The target was NHP2-like protein 1: MTEADVNPKAYPLADAQLTKTLLDLVQQSCNYKQLRKGANEATKTLNRGISEFIVMAADAEPLEIILHLPLLCEDKNVPYVFVRSKQALGRACGVSRPVIACSVTIKEGSQLKPQIQSVQQSIERLLV

The starting antibody Fv, with VH and VL each numbered sequentially: VH: QVQLVQSGAEVKKPGSSVKVSCKASGYSGKVPTMEWVRQAPGQGLEWMGIILFINGITDYNQRFKGRVTITADESTSTAYMELSSLRSEDTAVYYCARGPNKKPTFLALWGQGTLVTVSS VL: DIVMTQTPLSLSVTPGQPASISCRSSQSLVDDNGKTYLHWYLQKPGQSPQLLIYEASNRASGVPDRFSGSGSGTDFTLKISRVEAEDVGVYYCMQNLLIPRTFGQGTKLEIK

A model of the two together, with the target as the first chain:
């Protein structure tokens, strides 16, 4: 898959290796009940201040329906990243439908904290 | 020393457009956002909109009903605000503003302001 | 849009005396993590606004300790413990919880 097929507004875009790490962590976050699925749910977690990071799908149609999320993430100082496929994100979220955005949420004492922190650092490095 | 430097004062006729520039200088990293705020003479502050430099994503105060367009040139660290279909009530000082270098976005740094006068 | 209401709109203070400015929002500015999206600015005559207090209670760099902010939820206060001549200008509260950002009407502080 080439960068030329992705809307330039879907930035930052995870490479293949980071995408695999993100989707695995999203799936684990779902199992640990630390995941909110959908653009509206992601927005709510950001406004409530309970989001660790946001994952969006670059193939959302139209992409404009999730473009408020990068702005909101900058406001809330929350890492955000795009993966290429809403189908893959949906599968990671444990649903049989596409998911265009999701939020990994804060949970006190979470066993996932080390992996979440590692991913947050990886996302922040994409903006260098 | 981070500074926001705006273009100079303008006098415009009703129905025309104005484009105000705001250059961010003295940054040691990427400039993430720029926001625009105006102030009519003797009045309070009115937020107009925001742009993300990295991907050009914008959002606007709906009070301007699509008359405002904000753009940015990341290579020059310059944001632009264009207000079209000018009316006399658009006479104001227009400010660009942004948050600290890293976080958060609570408008810590302001440009010097650009007076736009709309008169026939 | 979140409505921000300041009181008083004008304040005349003898040098050395305290001053207090109130800001009320139409909805809570505090998120579930305890972060507060309320900030205070001073616009001195002929100048751009300058940040005084961020996140309700934190002084910005270079702001004297006679300025303090407090409050939670929908009610916020800026206090100046001993007003000085350089404190004249218009004080604004601002919220950045939601877009659009909104400001209070301003409080003009004068020395009497």
């Amino acid at each position: 898959m080439t960068e030329a097929d992705v809307n330039p507004k879907a930035y930052p875009l995870a490479d293949a290796q980071l995408t695999k790490t993100l989707l695995d962590l999203v799936q684990q976050s779902c199992n640990y009940k630390q995941l909110r699925k959908g653009a509206n749910e992601a927005t709510k977690t950001l406004n409530r201040g309970i989001s660790e990071f946001i994952v969006m799908a670059a193939d959302a149609e139209p992409l404009e329906i999730i473009l408020h999320l990068p702005l909101l993430c900058e406001d809330k100082n929350v890492p955000y990243v795009f993966v290429r496929s809403k189908q893959a994100l949906g599968r990671a979220c444990g649903v049989s439908r596409p998911v265009i955005a999701c939020s990994v949420t804060i949970k006190e004492g979470s066993q996932l904290k080390p992996q979440i922190q590692s991913v947050q650092q990886s996302i922040e490095r994409l903006l260098v | 020393q981070v500074q926001l430097v705006q273009s100079g004062a303008e006098v415009k006729k009703p129905g025309s457009s104005v484009k105000v520039s705001c250059k961010a200088s003295g940054y040691s990293g990427k400039v993430p956002t720029m926001e625009w705020v105006r102030q009519a003479p003797g009045q309070g502050l009115e937020w107009m909109g925001i742009i993300l430099f990295i991907n050009g994503i914008t959002d606007y105060n709906q009070r301007f009903k699509g008359r405002v367009t904000i753009t940015a040139d990341e290579s020059t660290s310059t944001a632009y605000m264009e207000l079209s279909s000018l009316r006399s009530e658009d006479t104001a000082v227009y400010y660009c503003a942004r948050g600290p270098n890293k976080k958060p976005t609570f408008l810590a740094l302001w440009g010097q302001g650009t007076l736009v006068t709309v008169s026939s | 849009d979140i409505v921000m209401t300041q009181t008083p709109l004008s304040l005349s203070v003898t040098p050395g005396q305290p001053a207090s400015i109130s800001c009320r929002s139409s909805q809570s500015l505090v998120d579930d993590n305890g972060k507060t999206y309320l900030h205070w600015y001073l616009q001195k005559p002929g100048q751009s606004p300058q940040l005084l207090i961020y996140e309700a209670s934190n002084r910005a760099s270079g702001v004297p300790d006679r300025f303090s902010g407090s409050g939670s939820g929908t009610d916020f206060t800026l206090k100046i413990s001993r007003v000085e001549a350089e404190d004249v200008g218009v004080y604004y509260c601002m919220q950045n919880l939601l877009i659009p950002r909104t400001f209070g009407q301003g409080t003009k502080l004068e020395i009497k």

All structures and binding effects here were computed rather than measured, so read them as predictions.

## Variant 1

VH G56D changed a glycine with no steady contact, and VL N33R replaced an asparagine hydrogen-bonded to the backbone of target G49. Placed in the starting design, the pair shifted predicted binding favorably, and this variant became the parent.

VL R33 lay against target G49 and I106 and formed a salt bridge with E108, while VH D56 only grazed target K9. The arginine's reach and charge offer a plausible explanation, though neither substitution was tested alone.

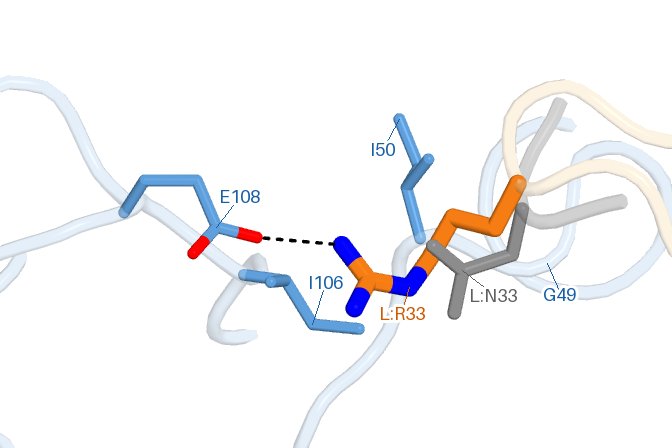
VL N33R beside target G49, I106 and E108, with the old side chain gray, the new one orange and target residues blue. Each close-up shows one of several predicted models, with close polar atoms joined by dashes; the text counts only contacts that most of the models share.

## Variant 2

VH N55D altered a residue brushing target K9 and Y11. VL D32Y replaced an aspartate that held target R48 through packing, a salt bridge and a backbone hydrogen bond. The variant was modeled as a severely compromised binder and was dropped.

It could not be placed reliably on the target, so losing the R48 charge pair is only a possible cause.

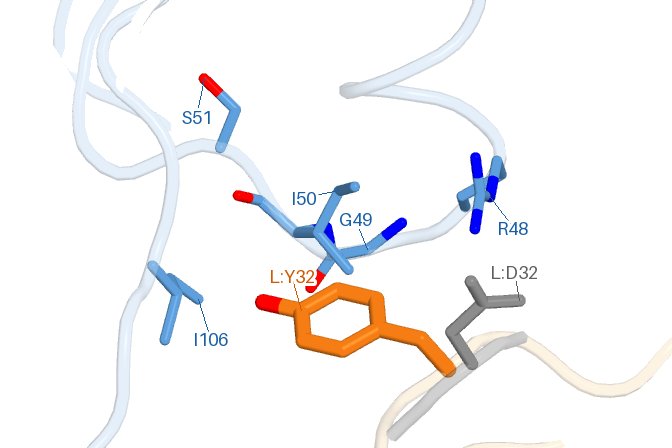
VL D32Y, overlaid on the parent's pose, near target R48, G49 and I50.

## Variant 3

VH D56E, VH I57L and VL L97I were conservative substitutions. In the parent, VH D56 grazed target K9, VH I57 covered target L67, P70 and L71, and the VL L97 backbone hydrogen-bonded to target K76. With all three, predicted engagement was roughly preserved, and the parent stayed.

VL I97 kept the backbone bond and VH L57 still met target L67 and P70, which apparently sufficed despite reduced contact with L71.

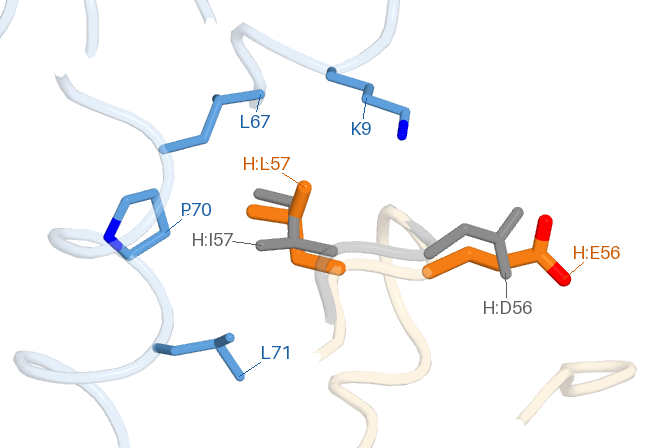
VH I57L and D56E near target K9, L67, P70 and L71.

## Variant 4

VH I50V and D59L changed two residues resting against target L71. For the binder carrying both, predicted association was favored over the parent, so they were carried forward.

Both still met target L71, and VH L59 also reached target H68. VH N55 gained a hydrogen bond to the target Y11 backbone. Leucine probably suited this greasy surface better than aspartate, although the valine may have contributed.

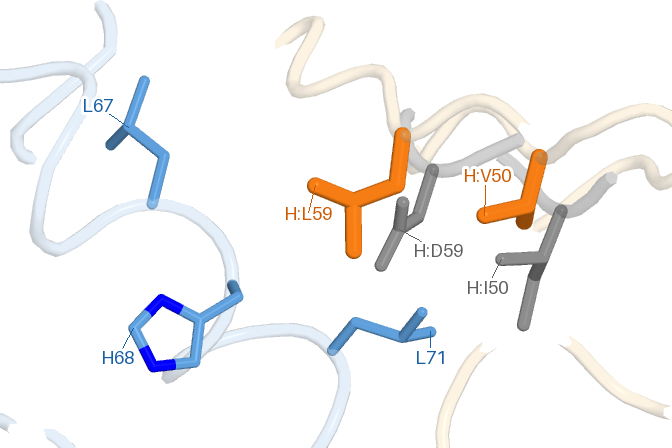
VH D59L and I50V beside target L67, H68 and L71.

## Variant 5

VH V50M changed a contact with target L71, and VH I57D one with target L67 and P70. Their computed effect on binding was detrimental, and neither was kept.

VH M50 still touched target L71, but VH D57 retained only target L67, and VH E35 now sat near the like-charged target D75. That repulsion and a carboxylate on a nonpolar patch may both have cost binding.

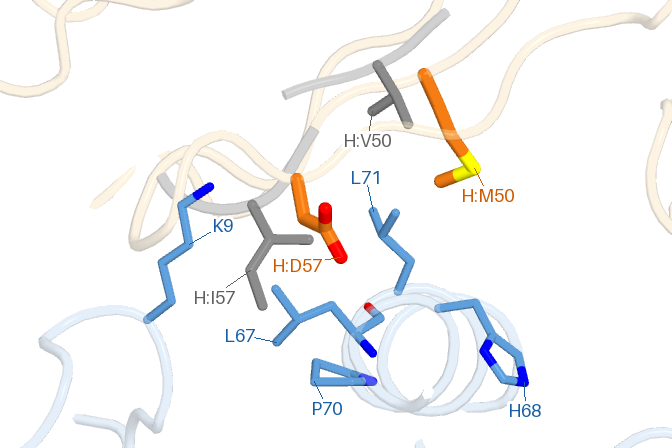
VH I57D and V50M near target L67, P70 and L71.

## Variant 6

VH I54R, I57V and L107F came together. VH I54 had leaned on target Y11 and L127, VH I57 on target L67 and P70, and VH L107 had no stable partner. In the parent, the trio shifted modeled binding favorably, giving a new parent.

VH R54 kept target Y11, VH V57 met target L67 and L71, and VH F107 still lacked a steady contact. VH N55 added a hydrogen bond to the target K9 backbone. CDR-H2 may have seated better, but no single substitution can take the credit.

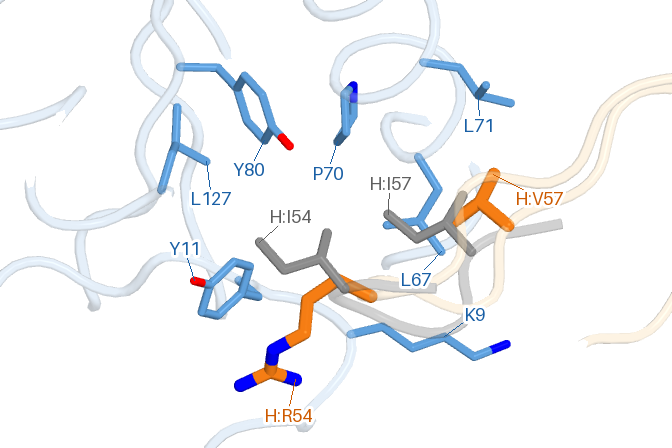
VH I57V and I54R near target Y11, L67, L71 and L127.

## Variant 7

VH L52Y replaced a leucine nestled against target P70, L71 and E74, while VL Y37F altered a marginal contact with target K76. The variant behaved as a much poorer binder in the predictions and was discarded.

VH Y52 only skimmed target L71 and E74, and VH N55 lost both bonds to the target backbone. VL F37 stayed marginal. The likeliest reading is that the bulkier ring at VH 52 unseated its loop.

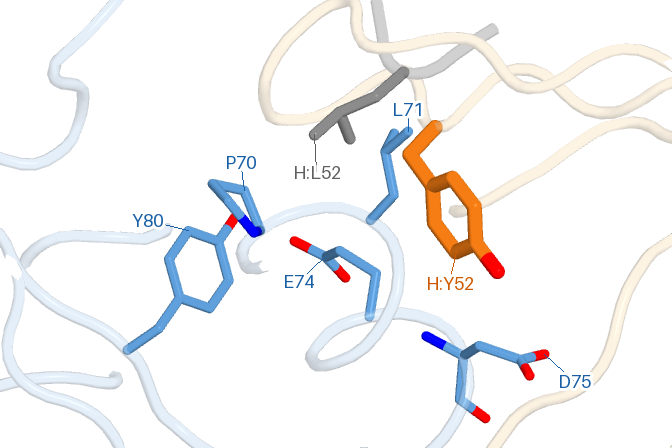
VH L52Y beside target P70, L71 and E74.

## Variant 8

VL L97P changed the residue whose backbone bonded to target K76, and VL R101L the salt-bridge partner of target D75. With both, expected engagement was greatly impaired, so the parent remained.

VL P97 made only glancing contacts, and VL L101 had no steady one. Proline constrains the backbone and leucine cannot pair with an acid, so either lost interaction could account for the drop.

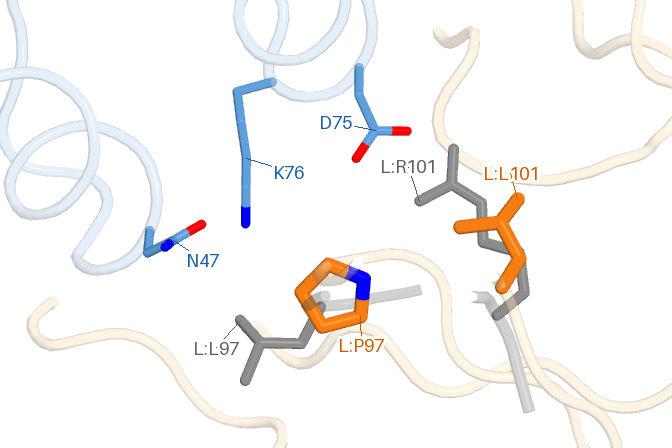
VL L97P and R101L near target N47, D75 and K76.

## Variant 9

VH V50I, VH T105P and VL L97F changed residues that respectively touched target L71, hydrogen-bonded to D75 and made a backbone bond to K76. Predicted association was about on par with the parent, which was retained.

VH I50 and VL F97 preserved their contacts, the latter presumably because a backbone bond tolerates different side chains. VH P105 let go of target D75, suggesting that the threonine's bond was dispensable or its loss offset.

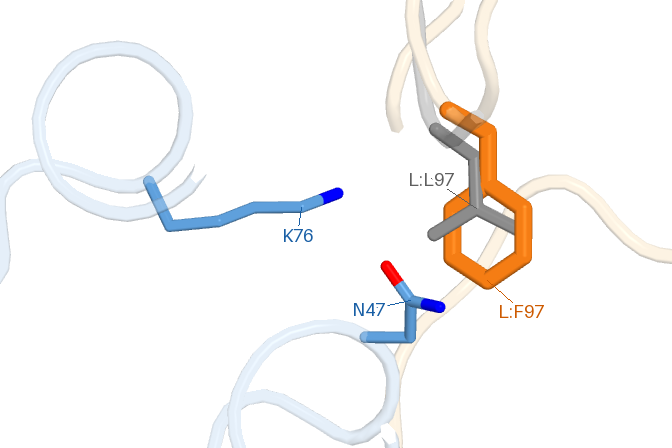
VL L97F beside target N47 and K76.

## Variant 10

VH N55D replaced the asparagine bonded to the backbone of target K9 and Y11, and VH V57I changed a contact with target L67 and L71. The predicted effect was strongly detrimental, and the pair was dropped.

VH D55 lost both bonds, though it gained one to target Y80. VH I57 added contact with target P70. Since earlier parents carried that isoleucine, suspicion falls on aspartate, whose side chain cannot donate hydrogen bonds as asparagine's does.

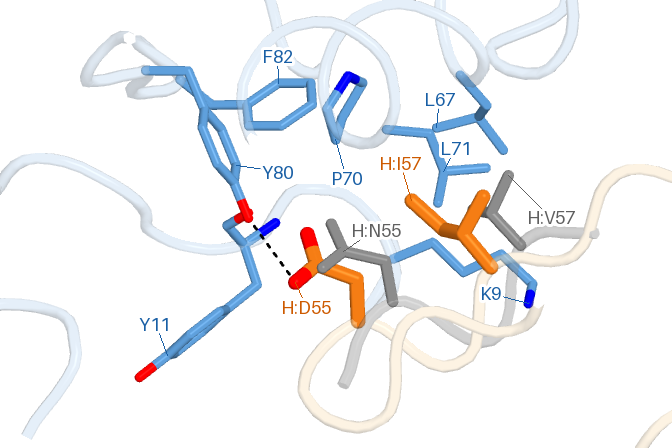
VH N55D and V57I near target K9, Y11, L67 and Y80.

## Variant 11

VH T58Y changed a residue grazing target L71, VH T105L one bonded to target D75, and VL D31T one lying against target R48 and G49. Placed in the parent, they shifted computed binding unfavorably and were not kept.

VH Y58 had no steady contact, VH L105 touched target D75 and K76 without hydrogen bonding, and VL T31 kept the aspartate's contacts. Removing negative charge near target R48 may have mattered, as may packing lost elsewhere at target L71 and N47.

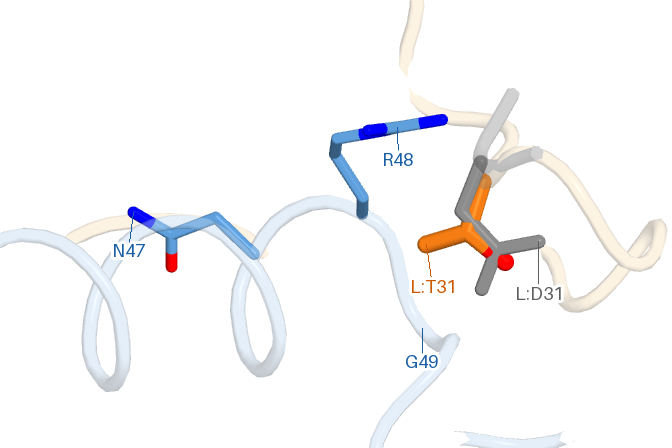
VL D31T beside target N47, R48 and G49.

## Variant 12

VH T105F replaced the threonine bonded to target D75, and VL D32R the aspartate gripping target R48 and touching target I50. The variant was predicted to be a compromised binder, leaving the parent in place.

VH F105 found no stable partner, and VL R32 kept only target I50. Because variant 9 tolerated losing the threonine, reversing the charge beside target R48 seems the likelier cause.

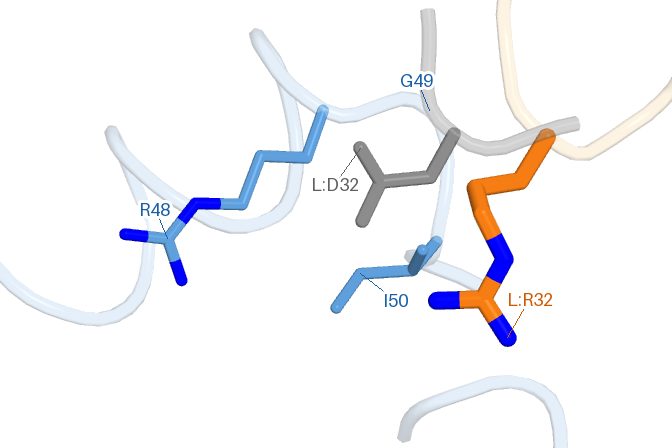
VL D32R near target R48, G49 and I50.

## Variant 13

VH V50E changed the valine on target L71, and VL D31T again altered the contact with target R48 and G49. With these, modeled engagement was impaired, and the parent stayed.

Both positions kept their packing, but VH E50 sat close to target D75, probably repelling it. VL D31T was never tested alone, so its share remained unclear.

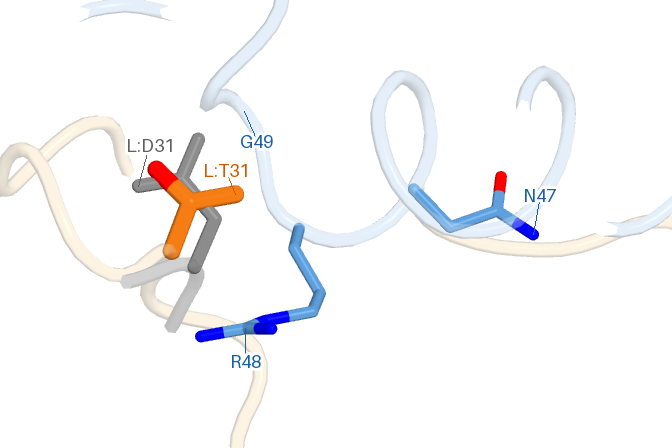
VL D31T with target N47, R48 and G49.

## Variant 14

VH R54Y changed a contact with target Y11, while VL D32E and R101N changed the salt-bridge partners of target R48 and D75. Predicted association was heavily disfavored relative to the parent, and the variant was discarded.

VH Y54 still met target Y11. VL E32 kept its salt bridge but lost the backbone bond, and VL N101 no longer held target D75. VH N55 also lost its bonds to target K9 and Y11, so several losses probably added up.

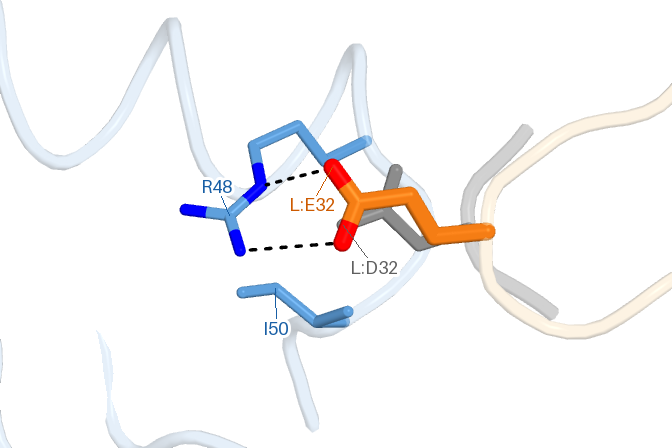
VL D32E beside target R48 and I50.

## What the target wants

The best design was variant 6, predicted to bind far better than the start, with a confidently modeled interface. It carried VH I50V, I54R, G56D, I57V, D59L and L107F, plus VL N33R.

Its sequence: VH: QVQLVQSGAEVKKPGSSVKVSCKASGYSGKVPTMEWVRQAPGQGLEWMGVILFRNDVTLYNQRFKGRVTITADESTSTAYMELSSLRSEDTAVYYCARGPNKKPTFFALWGQGTLVTVSS VL: DIVMTQTPLSLSVTPGQPASISCRSSQSLVDDRGKTYLHWYLQKPGQSPQLLIYEASNRASGVPDRFSGSGSGTDFTLKISRVEAEDVGVYYCMQNLLIPRTFGQGTKLEIK

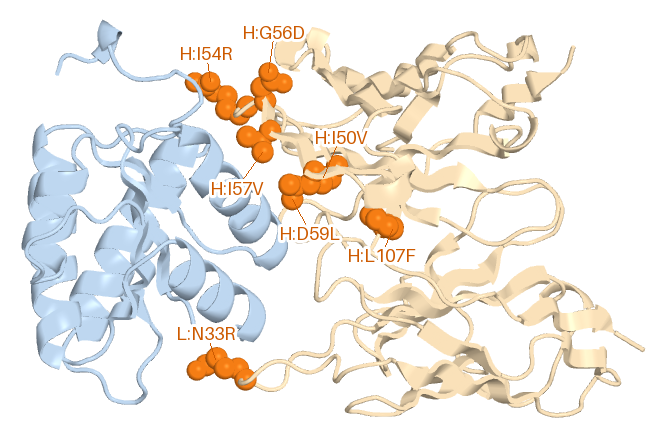
The final complex, with the target pale blue, the binder pale orange and side chains differing from the start as orange spheres.

The predictions favored aliphatic side chains at VH 50, 52, 57 and 59 against the target helix bearing L67, P70 and L71, with VH N55 bonding to the target backbone at K9 and Y11. They also favored VL D31 and D32 beside target R48, VL R101 opposite target D75, and VL R33 reaching target I106. VL 97 accepted leucine, isoleucine or phenylalanine, each keeping the backbone bond to target K76.

Substitutions always came in groups, so individual warnings are inferences. The predictions argued against acids at VH 50, 55 or 57, a large ring at VH 52, proline at VL 97, and giving up the salt bridges to target R48 and D75.